# Substitutions in a nanobody against a cyclic di-GMP-binding protein

The surface covered by this nanobody is built mainly from β-strands, where a proline and several hydrophobic side chains lie among arginines and acidic residues. It belongs to a cyclic diguanosine monophosphate-binding protein from Gammaproteobacteria, and the sequence shown may be a single domain. All structures and effects on binding described here are computed rather than measured, and they may be mistaken.

Target: MSDDRRRFSRIPFDAPVMLSGDNWHCQARLLDISLRGLLVIRPADWNPAYGKALVEARIELSPGCQIVMQIRLAHAEDDMLGFLCEHIDLDSISHLRRLVALNLGDEALLERELGALL

Starting nanobody: EVQLQESGGGLVQAGGSLRLSCAASGSTFRIYRMGWYRQAPGKQREVVAVIHSNGTIIYVDSVKGRFTISRDNAKNTVYLQMNSLKPEDTAVYYCNVQLDSPEFRREWGKGTLVTVSS

Residues are numbered sequentially along each chain, without an antibody numbering scheme. At the start, the nanobody's CDR1 and CDR2 gather around target Pro12, CDR3 reaches target Arg7, Arg10 and Glu77, and the framework meets target Ile41 and the stretch from Asp78 to Met80. Each trial alters the working design, meaning the best so far, and is ranked against it by predicted binding.

## Asn54→Ser

Asn54, in the nanobody's CDR2, rests against target Pro12. With serine in its place, the design ranks far lower, and its position on the target becomes uncertain. Serine is still polar but is shorter, so it may fail to cover the proline ring as asparagine does.

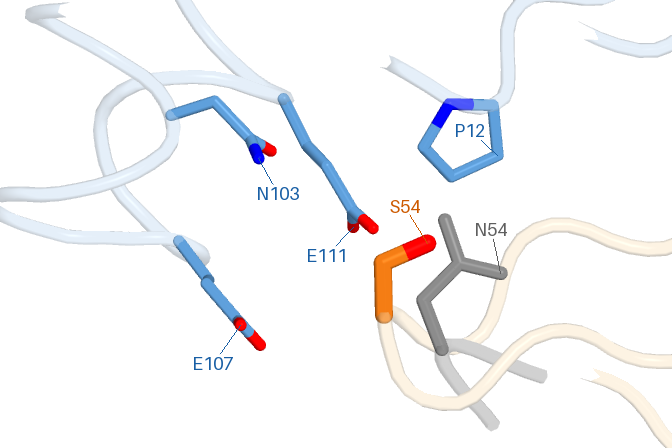
Asn54→Ser near target Pro12, Asn103, Glu107 and Glu111, with the old side chain gray, the new one orange and target residues blue. In every panel, a dashed line is a polar contact in that particular model; the discussion ignores those that don't recur across predictions.

## Asn54→Lys

The same neighbor of target Pro12 next becomes lysine. This variant ranks lower, and no reliable binding arrangement emerges. A long, flexible, positively charged side chain may be a poor substitute for a compact one here.

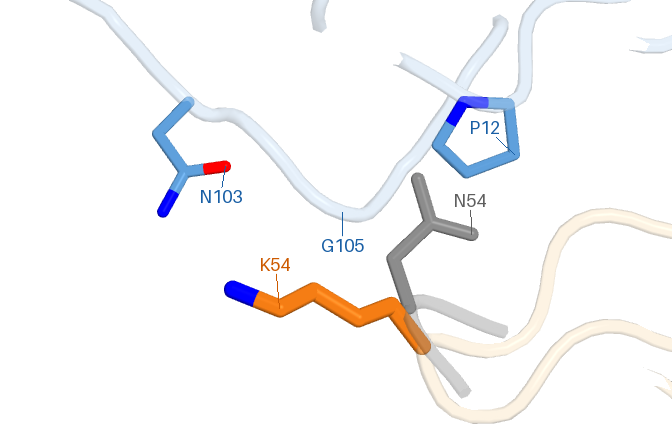
Asn54→Lys, with target Pro12, Asn103 and Gly105.

## Asn54→Ser + Ile58→Pro

Serine again replaces the asparagine beside target Pro12, while proline replaces CDR2 Ile58, which lies against target Asp14 and Leu31. The pair ranks far lower and cannot be placed with confidence. Proline can disrupt a strand by removing a backbone hydrogen-bond donor, but Ser54 alone already causes a large drop, so the proline's own effect is unknown.

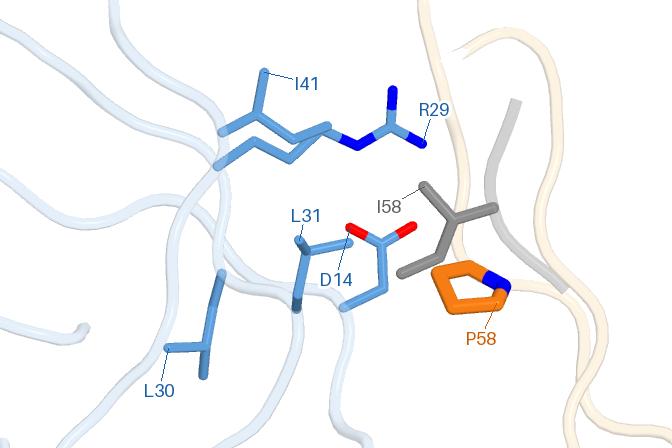
Ile58→Pro overlaid on the earlier pose, with target Asp14, Arg29, Leu31 and Ile41.

## Thr56→Tyr

Thr56 is another CDR2 residue in contact with target Pro12. Exchanging it for tyrosine gives a much lower rank and leaves the docking unresolved. Although aromatic rings often stack well on proline, this site may be shaped for threonine's small, branched side chain.

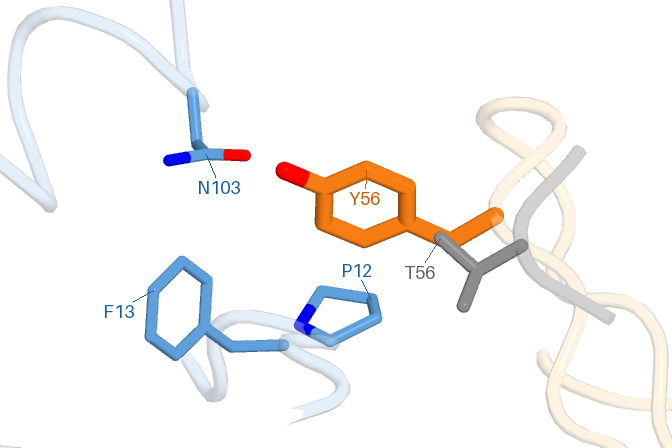
Thr56→Tyr, with target Pro12, Phe13 and Asn103.

## Tyr32→Val

The nanobody's Tyr32, in CDR1, lies against target Arg10, Pro12 and Asp32 and forms a hydrogen bond to that aspartate. The valine variant ranks far lower, with no dependable model of the complex. Valine has neither a broad ring nor a hydroxyl, so it probably gives up both the packing and the hydrogen bond.

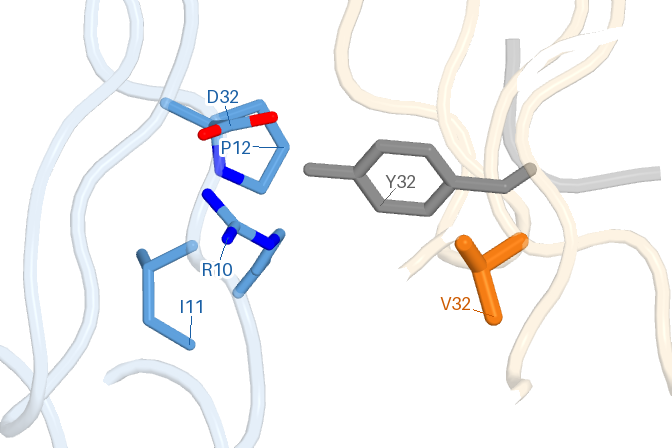
Tyr32→Val, with target Arg10, Ile11, Pro12 and Asp32.

## Tyr32→Arg + Pro102→Ile

Arginine replaces the tyrosine that bridges target Arg10, Pro12 and Asp32, and isoleucine replaces CDR3 Pro102, which leans on target Arg7. Together they rank much lower, and the binding geometry is undetermined. The new arginine could in principle pair with target Asp32, but it would also bring positive charge near target Arg10. Losing the proline may loosen CDR3 as well, and the two effects cannot be separated.

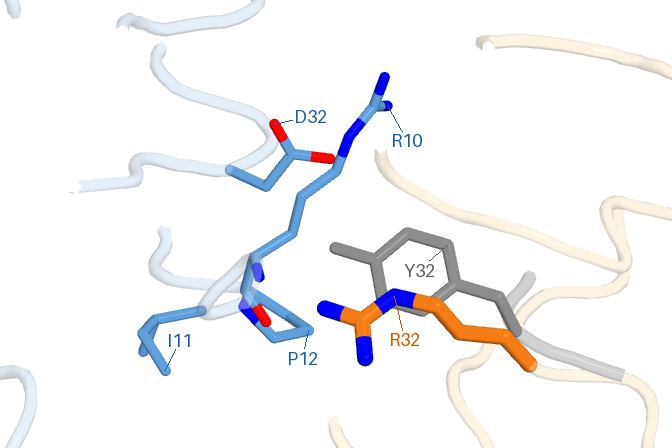
Tyr32→Arg overlaid on the earlier pose, with target Arg10, Ile11, Pro12 and Asp32.

## Ile58→Met + Phe104→Leu

Nanobody Ile58 contacts target Asp14 and Leu31, and CDR3 Phe104 lies along target Arg10. With methionine and leucine in these positions, the rank is essentially unchanged, and the working design is retained. Met58 keeps the contact with target Asp14 and trades Leu31 for Arg29 and Ile41, while Leu104 only grazes target Arg10. Both positions may tolerate other hydrophobic side chains, although a gain at one could mask a loss at the other.

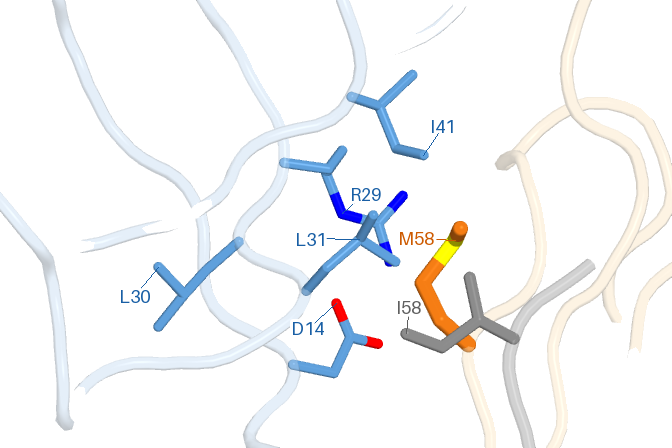
Ile58→Met, with target Asp14, Arg29, Leu30, Leu31 and Ile41.

## His52→Arg

His52 of CDR2 also sits against target Pro12. Arginine here ranks far lower and yields no trustworthy placement. A compact, flat ring plausibly suits the proline better than a long cationic chain, particularly with target Arg10 nearby.

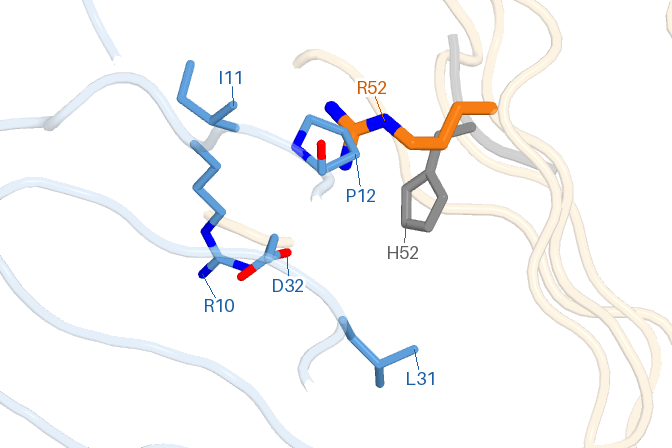
His52→Arg overlaid on the earlier pose, with target Arg10, Ile11, Pro12, Leu31 and Asp32.

## Phe104→Leu + Arg106→Phe

Both substitutions fall in CDR3, where Phe104 touches target Arg10 and Arg106 forms a salt bridge with target Glu77. The design ranks much lower, and the prediction does not settle on a complex. Because Leu104 was tolerated alongside Met58, suspicion falls on Phe106, which cannot pair with a carboxylate, though that substitution is not tested alone.

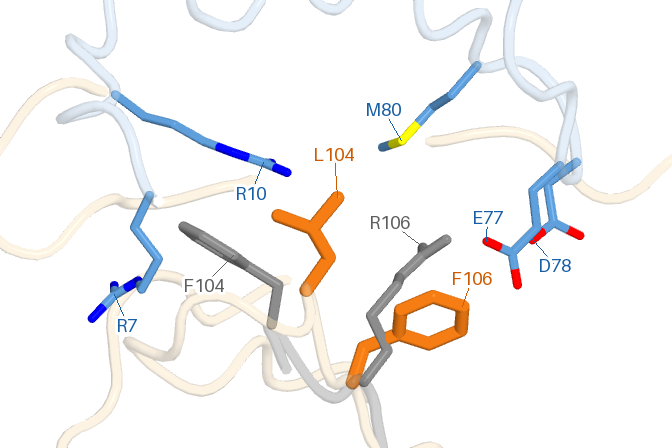
Phe104→Leu + Arg106→Phe overlaid on the earlier pose, with target Arg7, Arg10, Glu77, Asp78 and Met80.

## Ser101→Arg

Ser101, in CDR3, makes only marginal contact with target Arg7. The arginine variant ranks higher and becomes the working design. Arg101 has no consistent partner on the target, so the contacts do not explain the gain. An effect on the conformation of the loop is one possibility.

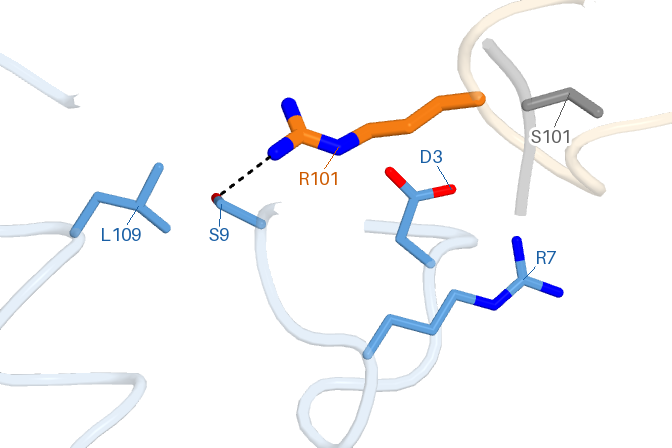
Ser101→Arg, with target Asp3, Arg7, Ser9 and Leu109.

## Tyr32→Phe

In the working design, nanobody Tyr32 still lies against target Arg10 and Pro12 and is hydrogen-bonded to target Asp32. Phenylalanine, which lacks only the hydroxyl, ranks lower. Its ring preserves both packing contacts, but the hydrogen bond disappears, and framework Tyr37 loses contact with target Asp79. Since valine caused a larger drop on the earlier background, the ring and the hydroxyl each appear to contribute.

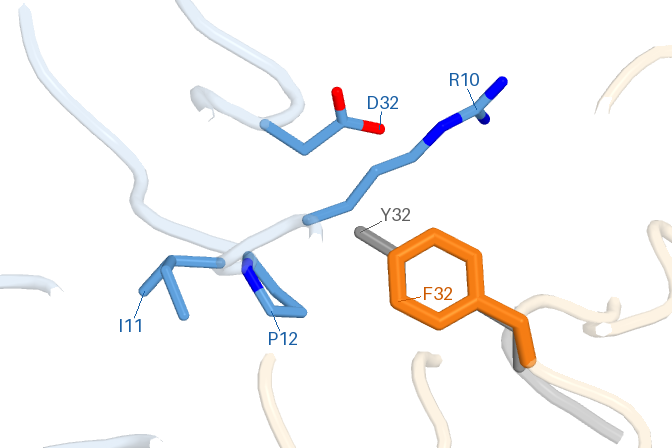
Tyr32→Phe, with target Arg10, Ile11, Pro12 and Asp32.

## Asn54→Asp

Nanobody Asn54, still beside target Pro12, is now exchanged for aspartate. The result ranks higher, and Asp54 is carried forward with Arg101. The proline contact persists, although a hydrogen bond between the backbone of nanobody Tyr59 and target Arg29 is lost. Unlike serine or lysine, aspartate keeps nearly the shape of asparagine, which may be what this position requires. No salt bridge appears, so any benefit from its charge is conjectural.

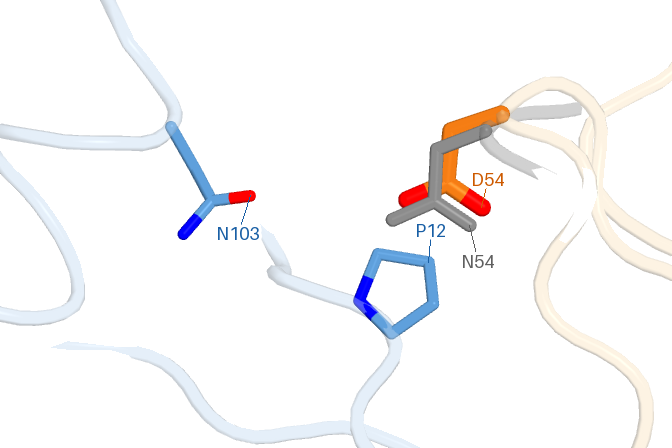
Asn54→Asp, with target Pro12 and Asn103.

## Tyr32→His + Asp100→Ala

Histidine replaces nanobody Tyr32, the partner of target Arg10, Pro12 and Asp32, and alanine replaces CDR3 Asp100, which now only brushes target Arg7. This combination ranks far lower, with no well-defined docking. Histidine may be too short to reproduce tyrosine's hydrogen bond, consistent with the other losses at this position, but removing a negative charge near the target's arginines could also contribute.

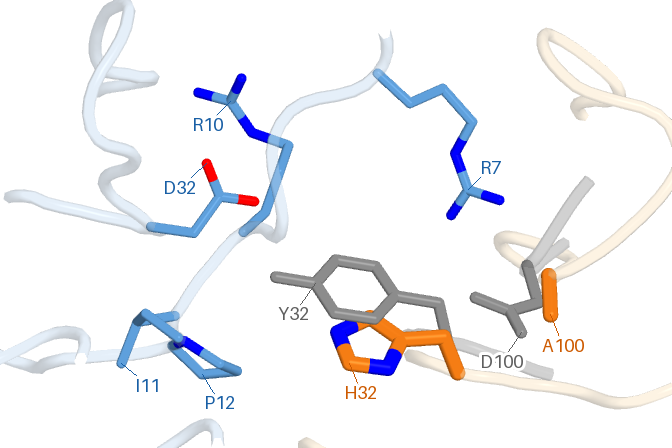
Tyr32→His + Asp100→Ala overlaid on the earlier pose, with target Arg7, Arg10, Ile11, Pro12 and Asp32.

## Ile57→Val + Leu99→His

CDR2 Ile57 is in slight contact with target Asp14, and CDR3 Leu99 has no persistent target contact. The double variant ranks higher, and both substitutions join the working design. Val57 remains at the fringe of target Asp14, and His99 just reaches target Arg10.

Elsewhere, nanobody Tyr37 gains a hydrogen bond to target Asp79 and loses contact with Met80, nanobody Val47 leaves target Asp79, and nanobody Arg33 comes close to the like-charged target Arg10. The gain may reflect a small resettling of the interface, and neither substitution can be credited alone.

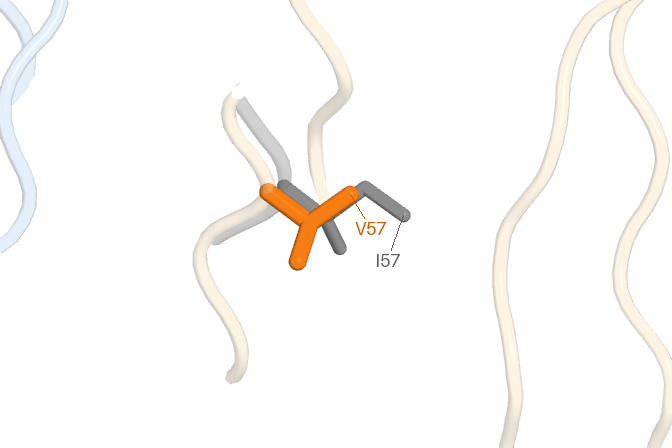
Ile57→Val, with no target residue close enough to be drawn.

## Gln98→Glu

Gln98, in CDR3, makes no lasting contact with the target. With glutamate the design ranks about the same, so glutamine stays. Glu98 does form a salt bridge with target Arg10, and nanobody Val47 regains contact with target Asp79, but Tyr37 loses its hydrogen bond to that aspartate. These changes may cancel, or the ion pair may only repay the cost of stripping water from its charges.

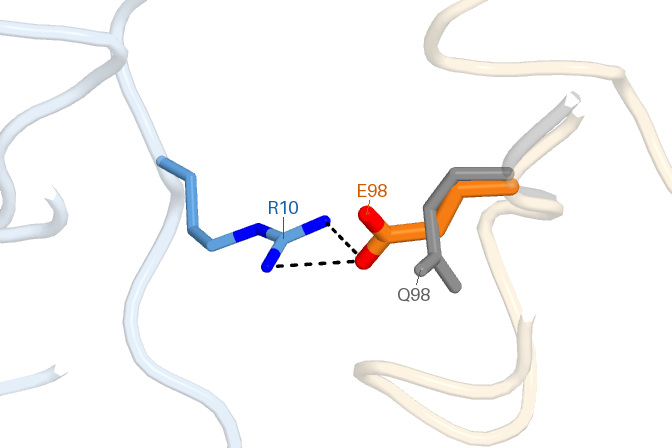
Gln98→Glu, with target Arg10.

## Thr56→Ser

Nanobody Thr56 now contacts both Pro12 and Phe13 of the target. Serine, smaller by one methyl group, ranks far lower. It retains only a glancing contact with target Pro12, and nanobody Ile58 loses contact with target Arg29, although the Tyr59 backbone hydrogen bond to that arginine returns. Taken with the tyrosine result, this suggests a close fit that needs the methyl group but has little room for a large ring.

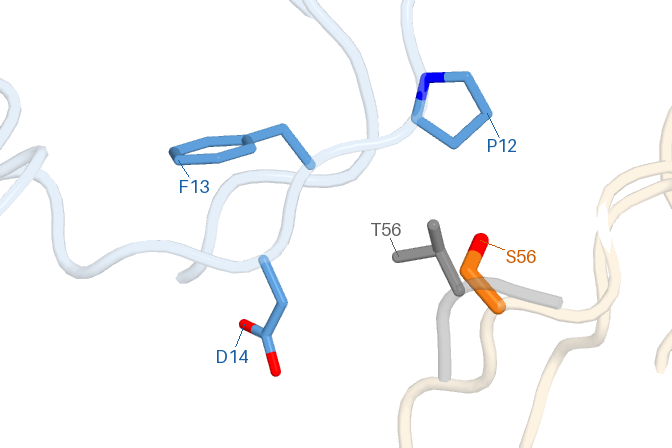
Thr56→Ser, with target Pro12, Phe13 and Asp14.

## Arg33→Tyr + Asp100→Ser

CDR1 Arg33 forms a salt bridge with target Asp32 while lying near target Arg10, and CDR3 Asp100 lightly touches target Arg7 and Arg10. The variant ranks much lower, and its orientation on the target is unclear. Losing the salt bridge plausibly outweighs any relief of repulsion between the arginines. However, both variants that remove Asp100 rank far lower, so that residue may matter more than its light contacts suggest.

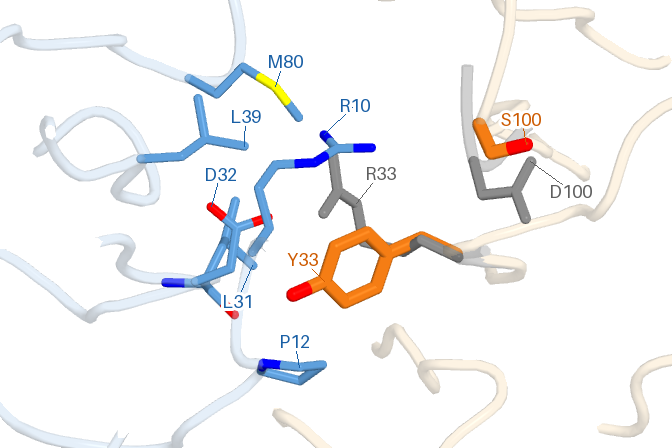
Arg33→Tyr + Asp100→Ser overlaid on the earlier pose, with target Arg10, Pro12, Leu31, Asp32, Leu39 and Met80.

## The resulting design

The best design carries Asn54→Asp + Ile57→Val + Leu99→His + Ser101→Arg. It ranks far higher than the starting nanobody, and its interface is predicted with moderate confidence.

Final nanobody: EVQLQESGGGLVQAGGSLRLSCAASGSTFRIYRMGWYRQAPGKQREVVAVIHSDGTVIYVDSVKGRFTISRDNAKNTVYLQMNSLKPEDTAVYYCNVQHDRPEFRREWGKGTLVTVSS

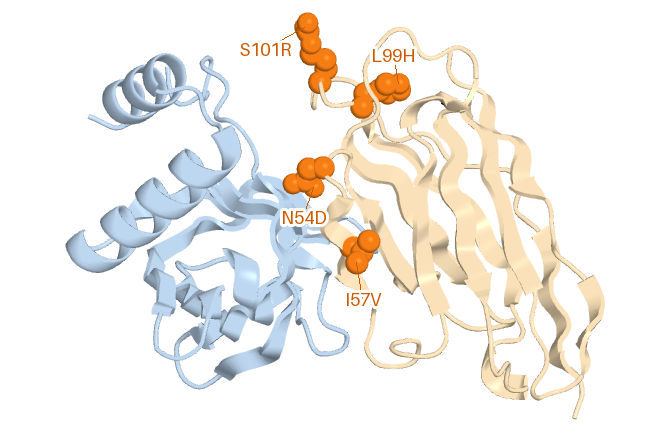
The final complex, with the target pale blue, the nanobody pale orange and the side chains that differ from the start as orange spheres.

## What the target asks of a binder

The predictions favor a close-fitting cluster around target Pro12, made of the nanobody's Tyr32, His52, Asp54 and Thr56. Position 32 does best with an aromatic ring whose hydroxyl reaches target Asp32. Histidine is preferred to arginine at 52, aspartate or, less so, asparagine at 54, and threonine at 56, where it also meets target Phe13.

Around this cluster, the models support arginines facing the target's acids, with Arg33 paired to target Asp32 and Arg106 to target Glu77 and Asp79, although both are tested only in double substitutions. Nanobody Tyr37 adds a hydrogen bond to target Asp79, Val47 covers target Ile41, and Pro102 rests on target Arg7. A hydrophobic residue at 58 appears to suit the patch around target Asp14, Arg29 and Leu31.

The predicted gains come from a shape-preserving substitution at 54 and from peripheral changes whose benefit the contacts do not fully explain. Arg101 even ends up near the like-charged target Arg7. The predictions argue against shrinking or enlarging the side chains around target Pro12, and they suggest caution in removing the charges at nanobody positions 33, 100 and 106. Nor does an added salt bridge, such as that from Glu98 to target Arg10, ensure better predicted binding.